# Mutations at the interface of a nanobody and a Chthoniobacter FHA domain protein

Target, an FHA domain containing protein from Chthoniobacter (possibly a single domain of it): MKILTIGRKGTDIVLEDAEKQISRLHAELTITDNGRYYLVDCGSSNGTAIKRNGAWKPVKQEYVSGDDEVRFGGYFSIQVSDLLRKAQEPVTRYS

Starting binder, a 113-residue nanobody (VHH): DVQLVESGGGLVQPGGSLRLSCAASESISKNPLVAWYRQGPGEQRELVAVIFYDEIRFYADSVKGRFTISRDNAKNMVYLLMSNLRPEDTAVYYCNRKGSEPWGQGTQVTVSS

Co-folded model of the target and the binder:
């Protein structure tokens, strides 16, 4: 089981934030031992959202799948599978 | 930032029980999570239990069914009840809300006959 921090700086997953919309500690992703993902917004300034039925739904905490598209702040969106790949990329990242 | 202080460790025999405490300097009712980690001798720190503010809980497979995480928001406390302890549970136990620096001093749990 693992918790990955997501944010603009000093987190396990660092997101490029050209629009200055992403908090330093923005969200946390828990990977359970049975392979489920649980996404939690850490009280971010500009929010976290998940795409459901073609629309962005605000998220405080939610189970997500690899195919889900999530957004941090107003502009940065990514699939959860790609977010997990960034956590392994600098492939030498120690988690 | 909330300061977290661990306590309640000690020496116990295999099969024994301990309750660890995590005291917060401020309210934890709005924190998205609080987690217990442990680090055995020569090992990497590992996540063993997490509790979210909606009281959903996750456990590592190695402790599932033996450990219970809980919280008392009125007292700003998080607990780890450890039952049926095994020698492999020997470690320094830490509570943390970020899974990163700064870490507290931790509390030593030693399971030995």
């Amino acid at each position: 089981m693992k918790i990955l921090t997501i944010g603009r700086k000093g987190t396990d997953i660092v997101l490029e934030d050209a629009e200055k919309q992403i908090s330093r500690l923005h969200a946390e992703l828990t990977i359970t031992d049975n392979g489920r993902y649980y996404l939690v917004d850490c009280g971010s300034s500009n929010g976290t959202a998940i795409k459901r039925n073609g629309a962005w739904k605000p998220v405080k905490q939610e189970y997500v799948s690899g195919d889900d598209e999530v957004r941090f702040g107003g502009y940065f969106s990514i699939q959860v599978s790609d977010l997990l790949r960034k956590a392994q990329e600098p492939v030498t990242r120690y988690s | 930032d909330v300061q977290l202080v661990e306590s309640g460790g000690g020496l116990v025999q295999p099969g024994g029980s301990l309750r660890l405490s995590c005291a917060a300097s401020e309210s934890i009712s709005k924190n998205p999570l609080v987690a217990w980690y442990r680090q055995g001798p020569g090992e990497q720190r590992e996540l063993v239990a997490v509790i979210f503010y909606d009281e959903i809980r996750f456990y590592a497979d190695s402790v599932k069914g033996r450990f219970t995480i809980s919280r008392d928001n009125a007292k700003n406390m998080v607990y780890l009840l450890m039952s049926n302890l095994r020698p492999e549970d020997t470690a320094v136990y830490y509570c943390n809300r970020k899974g990163s620096e700064p870490w507290g001093q931790g509390t030593q749990v030693t399971v030995s006959s």

The site comprised target strand residues, including I3, E28, T30, T32, Y38, V40, Q61 and Y63, and loop residues such as M1, L25, D33 and C42. The starting nanobody met it with all three CDRs and with framework residues L47 and D61. Numbering is sequential along each chain and follows no antibody scheme.

All structures and binding outcomes here were computed, and none was measured. Each variant was made from, and compared with, the best design at that point, called the parent sequence. All mutations are in the binder.

## 1. D54T

D54T, in CDR2, was predicted to leave binding about unchanged. The aspartate had hydrogen-bonded to target Y38 and Q61, whereas threonine kept only the bond and packing with Q61. Nearby, binder Y53 traded its packing on target K60 and Q61 for V40, which binder P32 left. Neither the charge nor the bond to Y38 appeared essential. The parent sequence was retained.

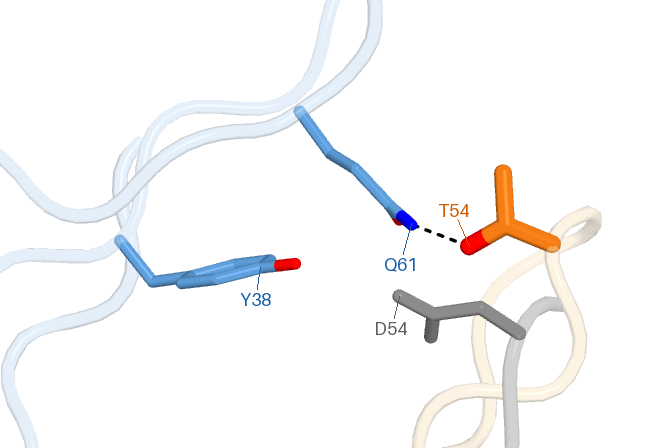
D54T beside target Y38 and Q61, with the old side chain in gray, the new one in orange and target residues in blue. Each close-up shows one of several predicted models, with close polar atoms joined by dashes; the description keeps to bonds found in a majority of the models.

## 2. Y53S

The CDR2 mutation Y53S was predicted to strengthen binding. Tyrosine had lain against target K60 and Q61 and hydrogen-bonded to Q61. Serine gave up the packing but kept a bond to Q61, and binder F52 gained contact with target T30. Removing a bulky ring beside these polar residues may have let the loop settle more closely. Y53S was carried forward.

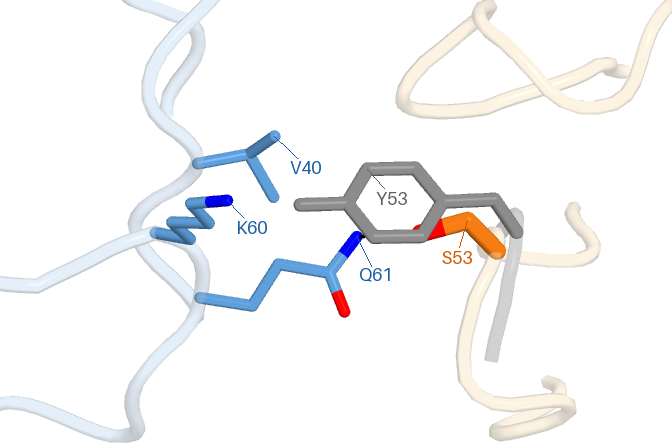
Y53S with target V40, K60 and Q61.

## 3. I56H

With I56H in CDR2, the nanobody was predicted to bind worse. Both side chains packed against target Y38, so the contacts alone did not explain the decline. The more polar histidine may be a poorer cover for the tyrosine ring than isoleucine. The mutation was discarded.

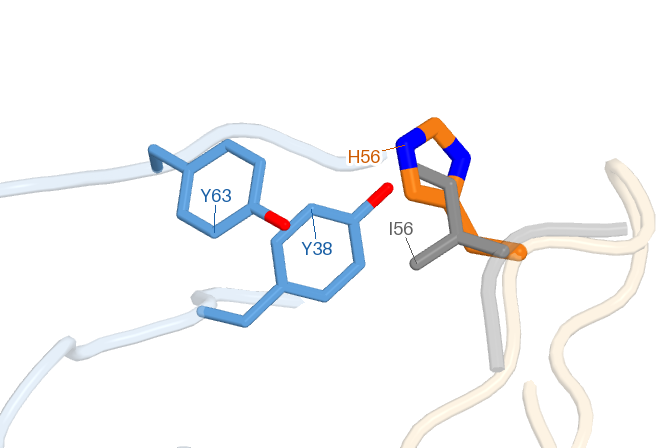
I56H with target Y38 and Y63.

## 4. L33F+F52G+D54E

L33F+F52G+D54E was predicted to bind far worse, and no reliable complex was obtained. In the parent sequence, CDR1 residue L33 had rested on target I3 and E28. In CDR2, F52 had covered target T30, Y38 and V40, while D54 bonded to Y38. Glycine would leave a hydrophobic patch bare and phenylalanine could crowd its neighbours, but the effects could not be separated. None of the mutations was kept.

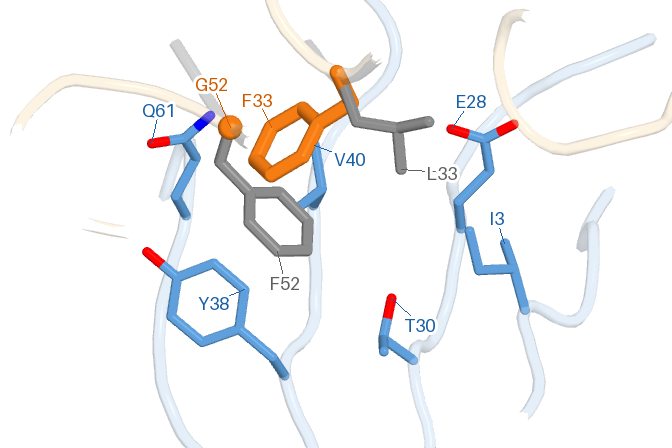
L33F and F52G, laid onto the parent's pose, with target I3, E28, T30, Y38, V40 and Q61.

## 5. V50I+D54G+Y59I

A CDR2 variant, V50I+D54G+Y59I, was predicted to weaken binding greatly. Its placement was too uncertain for contacts to be read. Previously, V50 had packed against target M1 and I3, D54 had bonded to Y38, and Y59 had only grazed M1 and D33. Extra bulk at 50, a more flexible backbone at 54 or loss of the ring at 59 could each have contributed. The parent sequence stood.

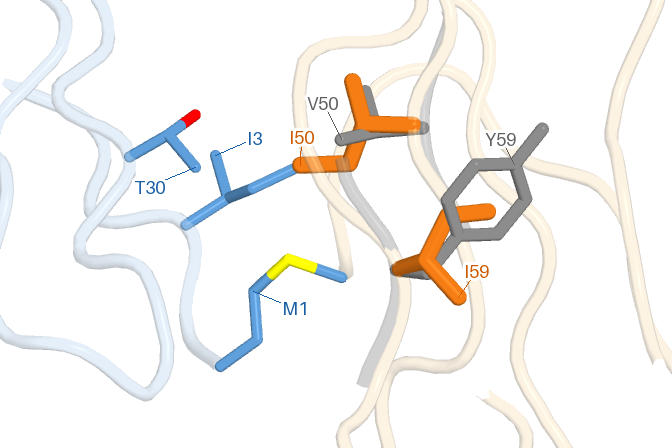
V50I and Y59I, superimposed on the parent's pose, with target M1, I3 and T30.

## 6. F58I

F58I, in CDR2, was predicted to weaken binding. The phenylalanine had spanned target M1, T30, T32, Y38 and Y63, but isoleucine no longer reached T30 or Y63. Binder V50 also lost target M1, and a new backbone hydrogen bond between binder D54 and target Q61 did not compensate. A flat ring seemed better suited to this broad, partly aromatic patch, and F58 was retained.

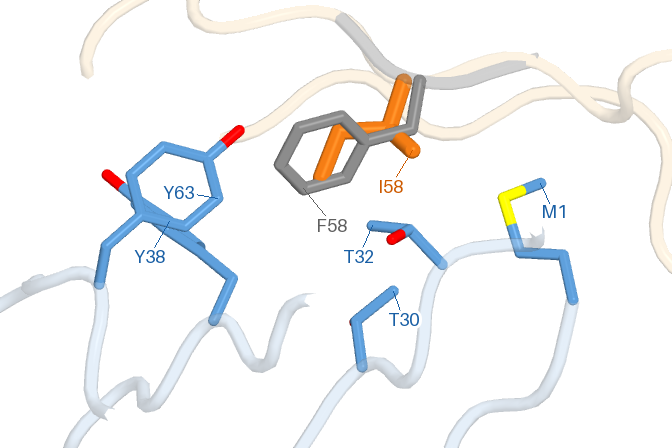
F58I with target M1, T30, T32, Y38 and Y63.

## 7. L33I+F58W+Y59F

The combination L33I+F58W+Y59F was predicted to bind much worse and gave no dependable pose. It introduced branching near the backbone where L33 had met target I3 and E28, enlarged the ring that had lain on target T30, T32 and Y38, and removed the hydroxyl of Y59. Tryptophan may have overfilled its space, although it was not tested alone. The variant was dropped.

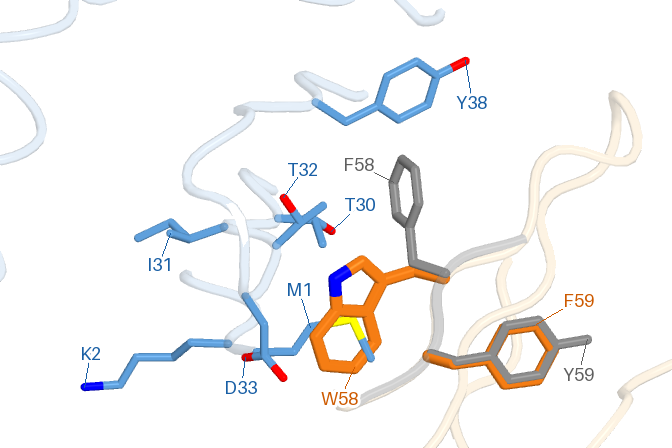
F58W and Y59F, placed on the parent's pose, with target M1, K2, T30, I31, T32, D33 and Y38.

## 8. F52V

The variant carrying F52V in CDR2 was predicted to bind better. Valine kept the packing on target Y38 and V40 and gave up T30. In CDR1, binder N31 replaced P32 against target C42, and L33 left target I3. Binder S53 also lost its hydrogen bond to target Q61. These losses do not account for a gain, but a compact hydrophobic side chain may have fitted Y38 and V40 with less crowding. F52V joined Y53S in the parent sequence.

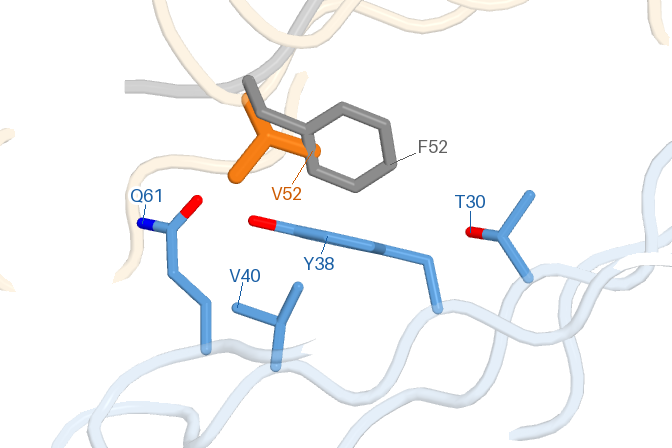
F52V with target T30, Y38, V40 and Q61.

## 9. F58I

On the updated parent sequence, F58I was again predicted to bind worse. Isoleucine held target M1, T32 and Y38 but lost T30 and Y63, as before. Binder V50 lost target M1 and binder K98 lost target I3 and T5, although S53 regained its bond to Q61. The repeat supported a preference for the ring's reach, and the mutation was not kept.

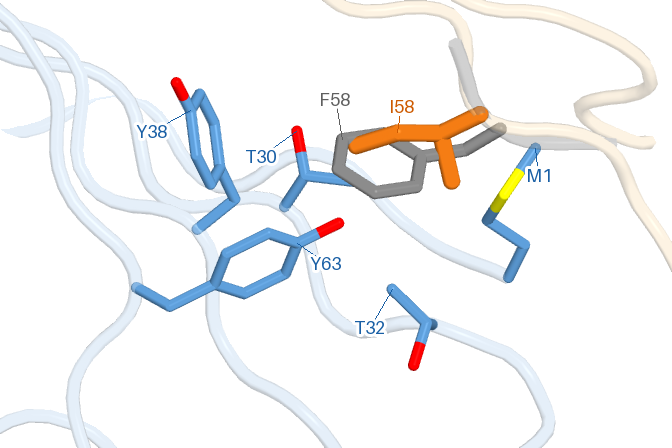
F58I in the F52V background, with target M1, T30, T32, Y38 and Y63.

## 10. D54N+K98N+G99S

D54N+K98N+G99S was predicted to strengthen binding. The clearest change was in CDR3, where K98 had lain against target I3 and T5. N98 instead packed on target L25 and E28 and formed both backbone and side-chain hydrogen bonds with E28, a carboxylate well suited to an amide donor. Binder L33 also gained target V40.

Position 54 had no persistent target contact before or after, and position 99 merely shifted a slight touch from target T5 to I3. The bonds to E28 offered a plausible explanation, but no variant isolated K98N. All three mutations were carried forward.

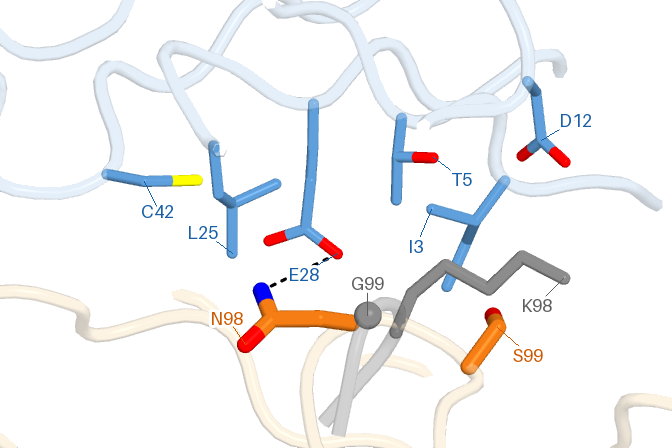
K98N and G99S with target I3, T5, D12, L25, E28 and C42.

## 11. L33P+F58W+S99T

L33P+F58W+S99T was predicted to bind far worse, with no trustworthy arrangement of the complex. L33 had packed on target E28 and V40, F58 on T30, T32, Y38 and Y63, and S99 had only brushed I3. Proline could distort CDR1, and tryptophan again may have been too large. Both F58W variants also altered position 33, so the cause remained open. The parent sequence was unchanged.

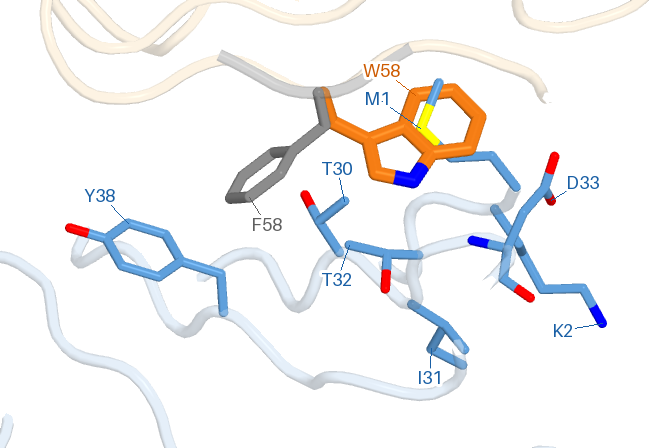
F58W, laid onto the parent's pose, with target M1, K2, T30, I31, T32, D33 and Y38.

## 12. V52A+F58I+S100R

Together, V52A+F58I+S100R were predicted to weaken binding. Alanine lost the packing on target Y38 and V40, only skimming Y38 and Q61, while I58 lost T30 and Y63 and picked up M1. In CDR3, where S100 had made no lasting contact, arginine reached target T11 and hydrogen-bonded to the backbone of G10.

Binder S53 and N54 gained bonds to target Q61 and Y38, respectively, but N98 lost its side-chain bond to E28. The added polar contacts apparently did not offset the losses, and the variant was set aside.

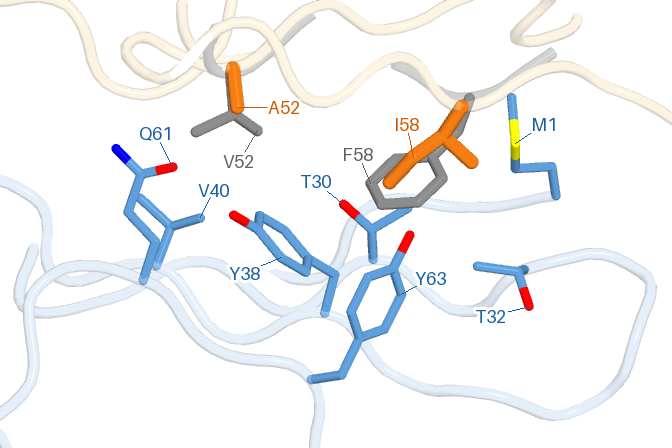
F58I and V52A with target M1, T30, T32, Y38, V40, Q61 and Y63.

## 13. V52A

Alone, V52A was predicted to weaken binding sharply, and the nanobody could not be placed with confidence. A methyl group was probably too small to replace valine against target Y38 and V40. The benefit of shrinking position 52 thus appeared to stop at valine, which was retained. Why the preceding variant tolerated alanine better was unclear.

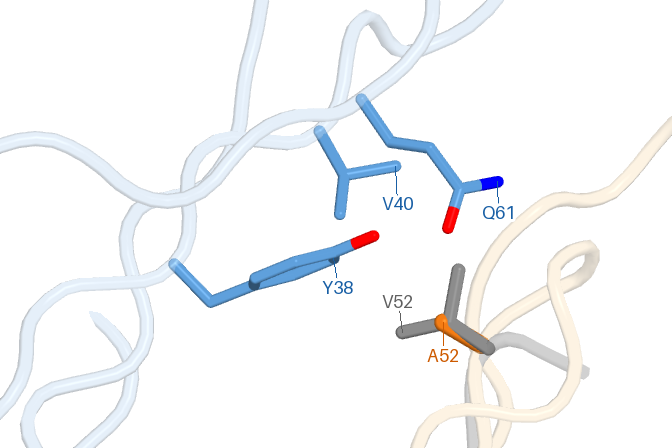
V52A, superimposed on the parent's pose, with target Y38, V40 and Q61.

## 14. P32K

The CDR1 variant P32K was predicted to bind worse. Proline had packed on target V40, whereas lysine made only a glancing contact with C42. Binder N31 lost target C42, L33 moved from V40 to I3, and N98 lost its backbone hydrogen bond with E28. Proline probably supplied both a nonpolar surface and a loop constraint that the flexible, charged lysine lacked. P32 was kept.

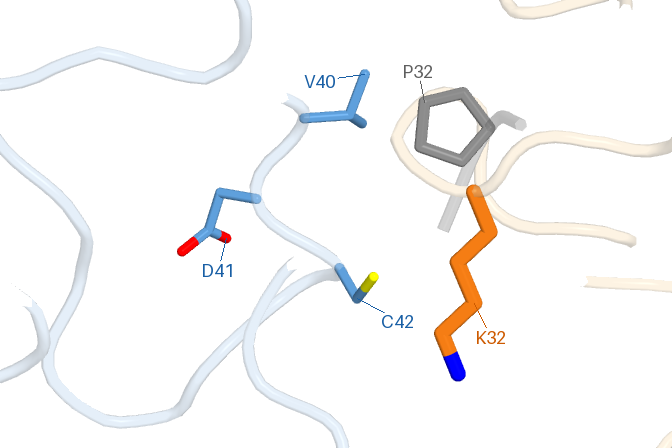
P32K with target V40, D41 and C42.

## 15. N31I

N31I, also in CDR1, was predicted to weaken binding. Asparagine had rested against target C42, but isoleucine found no steady partner. Binder P32 and L33 both lost target V40, and L33 also lost E28. Asparagine tolerates backbone angles that isoleucine disfavors, so the mutation may have reshaped the loop. It was not adopted.

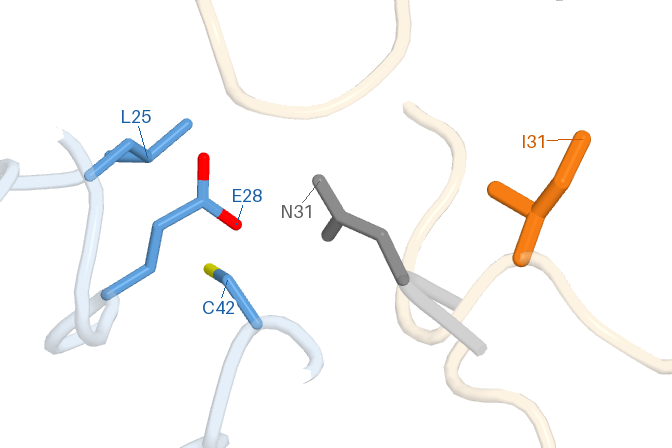
N31I with target L25, E28 and C42.

## 16. Y59M

With Y59M in CDR2, the nanobody was predicted to bind much worse, and its pose became unreliable. Y59 had made only marginal contact with target M1 and D33, which did not explain so large an effect. Its ring may support the strand that carries F58, although the earlier Y59I and Y59F variants held other mutations and could not confirm this. Tyrosine was retained.

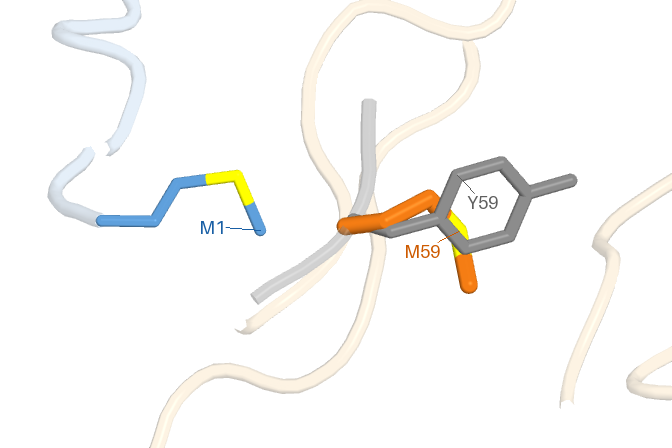
Y59M, placed on the parent's pose, with target M1.

## 17. I56H

Repeated on the current parent sequence, I56H was predicted to bind far worse. Isoleucine had still packed on target Y38, but this time histidine yielded no credible complex. Both results were consistent with a preference for a nonpolar partner for Y38, though the larger penalty here was unexplained. The mutation was again discarded.

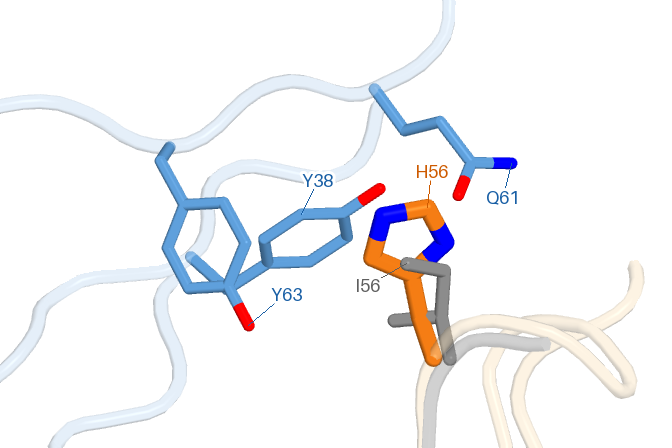
I56H, laid onto the parent's pose, with target Y38, Q61 and Y63.

## 18. V34M

V34M, in CDR1, was predicted to weaken binding. Neither side chain made steady contact with the target, so the effect was probably indirect, with the longer methionine displacing its neighbours. Binder N31 lost target C42, L33 lost V40, and N98 lost its side-chain bond to E28. New packing of binder L33 and S99 on target I3, and a bond from S53 to Q61, did not make up for this. V34 was kept.

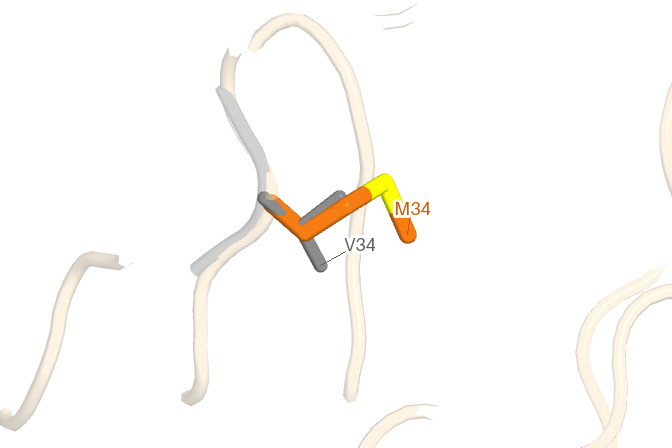
V34M, with no target residue close enough to be drawn.

## Final design and preferences of the target

The best design came from variant 10 and carried F52V+Y53S+D54N+K98N+G99S. It was predicted to bind far better than the starting nanobody, with a confidently modelled interface.

Final sequence: DVQLVESGGGLVQPGGSLRLSCAASESISKNPLVAWYRQGPGEQRELVAVIVSNEIRFYADSVKGRFTISRDNAKNMVYLLMSNLRPEDTAVYYCNRNSSEPWGQGTQVTVSS

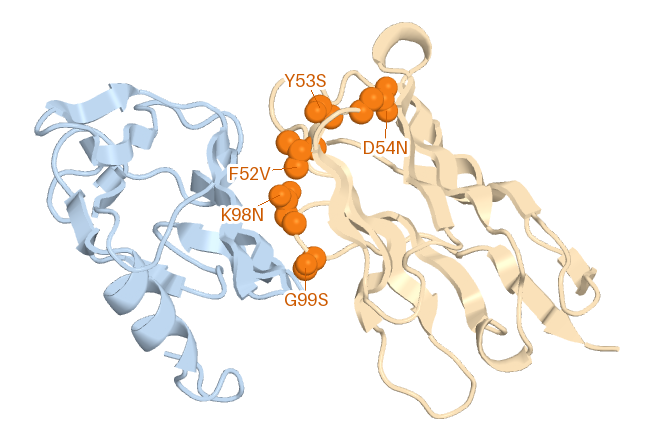
The final complex, with the target in pale blue, the binder in pale orange and side chains that differ from the start as orange spheres.

The predictions favored closely fitted hydrophobic side chains around target Y38. These were phenylalanine at binder 58, which also reached T30, T32 and Y63, isoleucine at 56, and valine at 52, which also met V40. In CDR1, N31, P32 and L33 together covered target C42, V40 and E28. Binder L47 and V50 covered the target's N-terminus, and D61 lay against target D33 despite their like charges, though none of these three was varied alone.

Among polar positions, the predictions favored a small serine at binder 53 and tolerated threonine or asparagine at 54. Asparagine at 98, hydrogen-bonded to target E28, was favored as part of a joint change. They disfavored isoleucine at 58, alanine at 52, histidine at 56, and the tested replacements of N31 and P32. They also favored keeping V34 and Y59, which hardly met the target but may have held the contacting residues in place.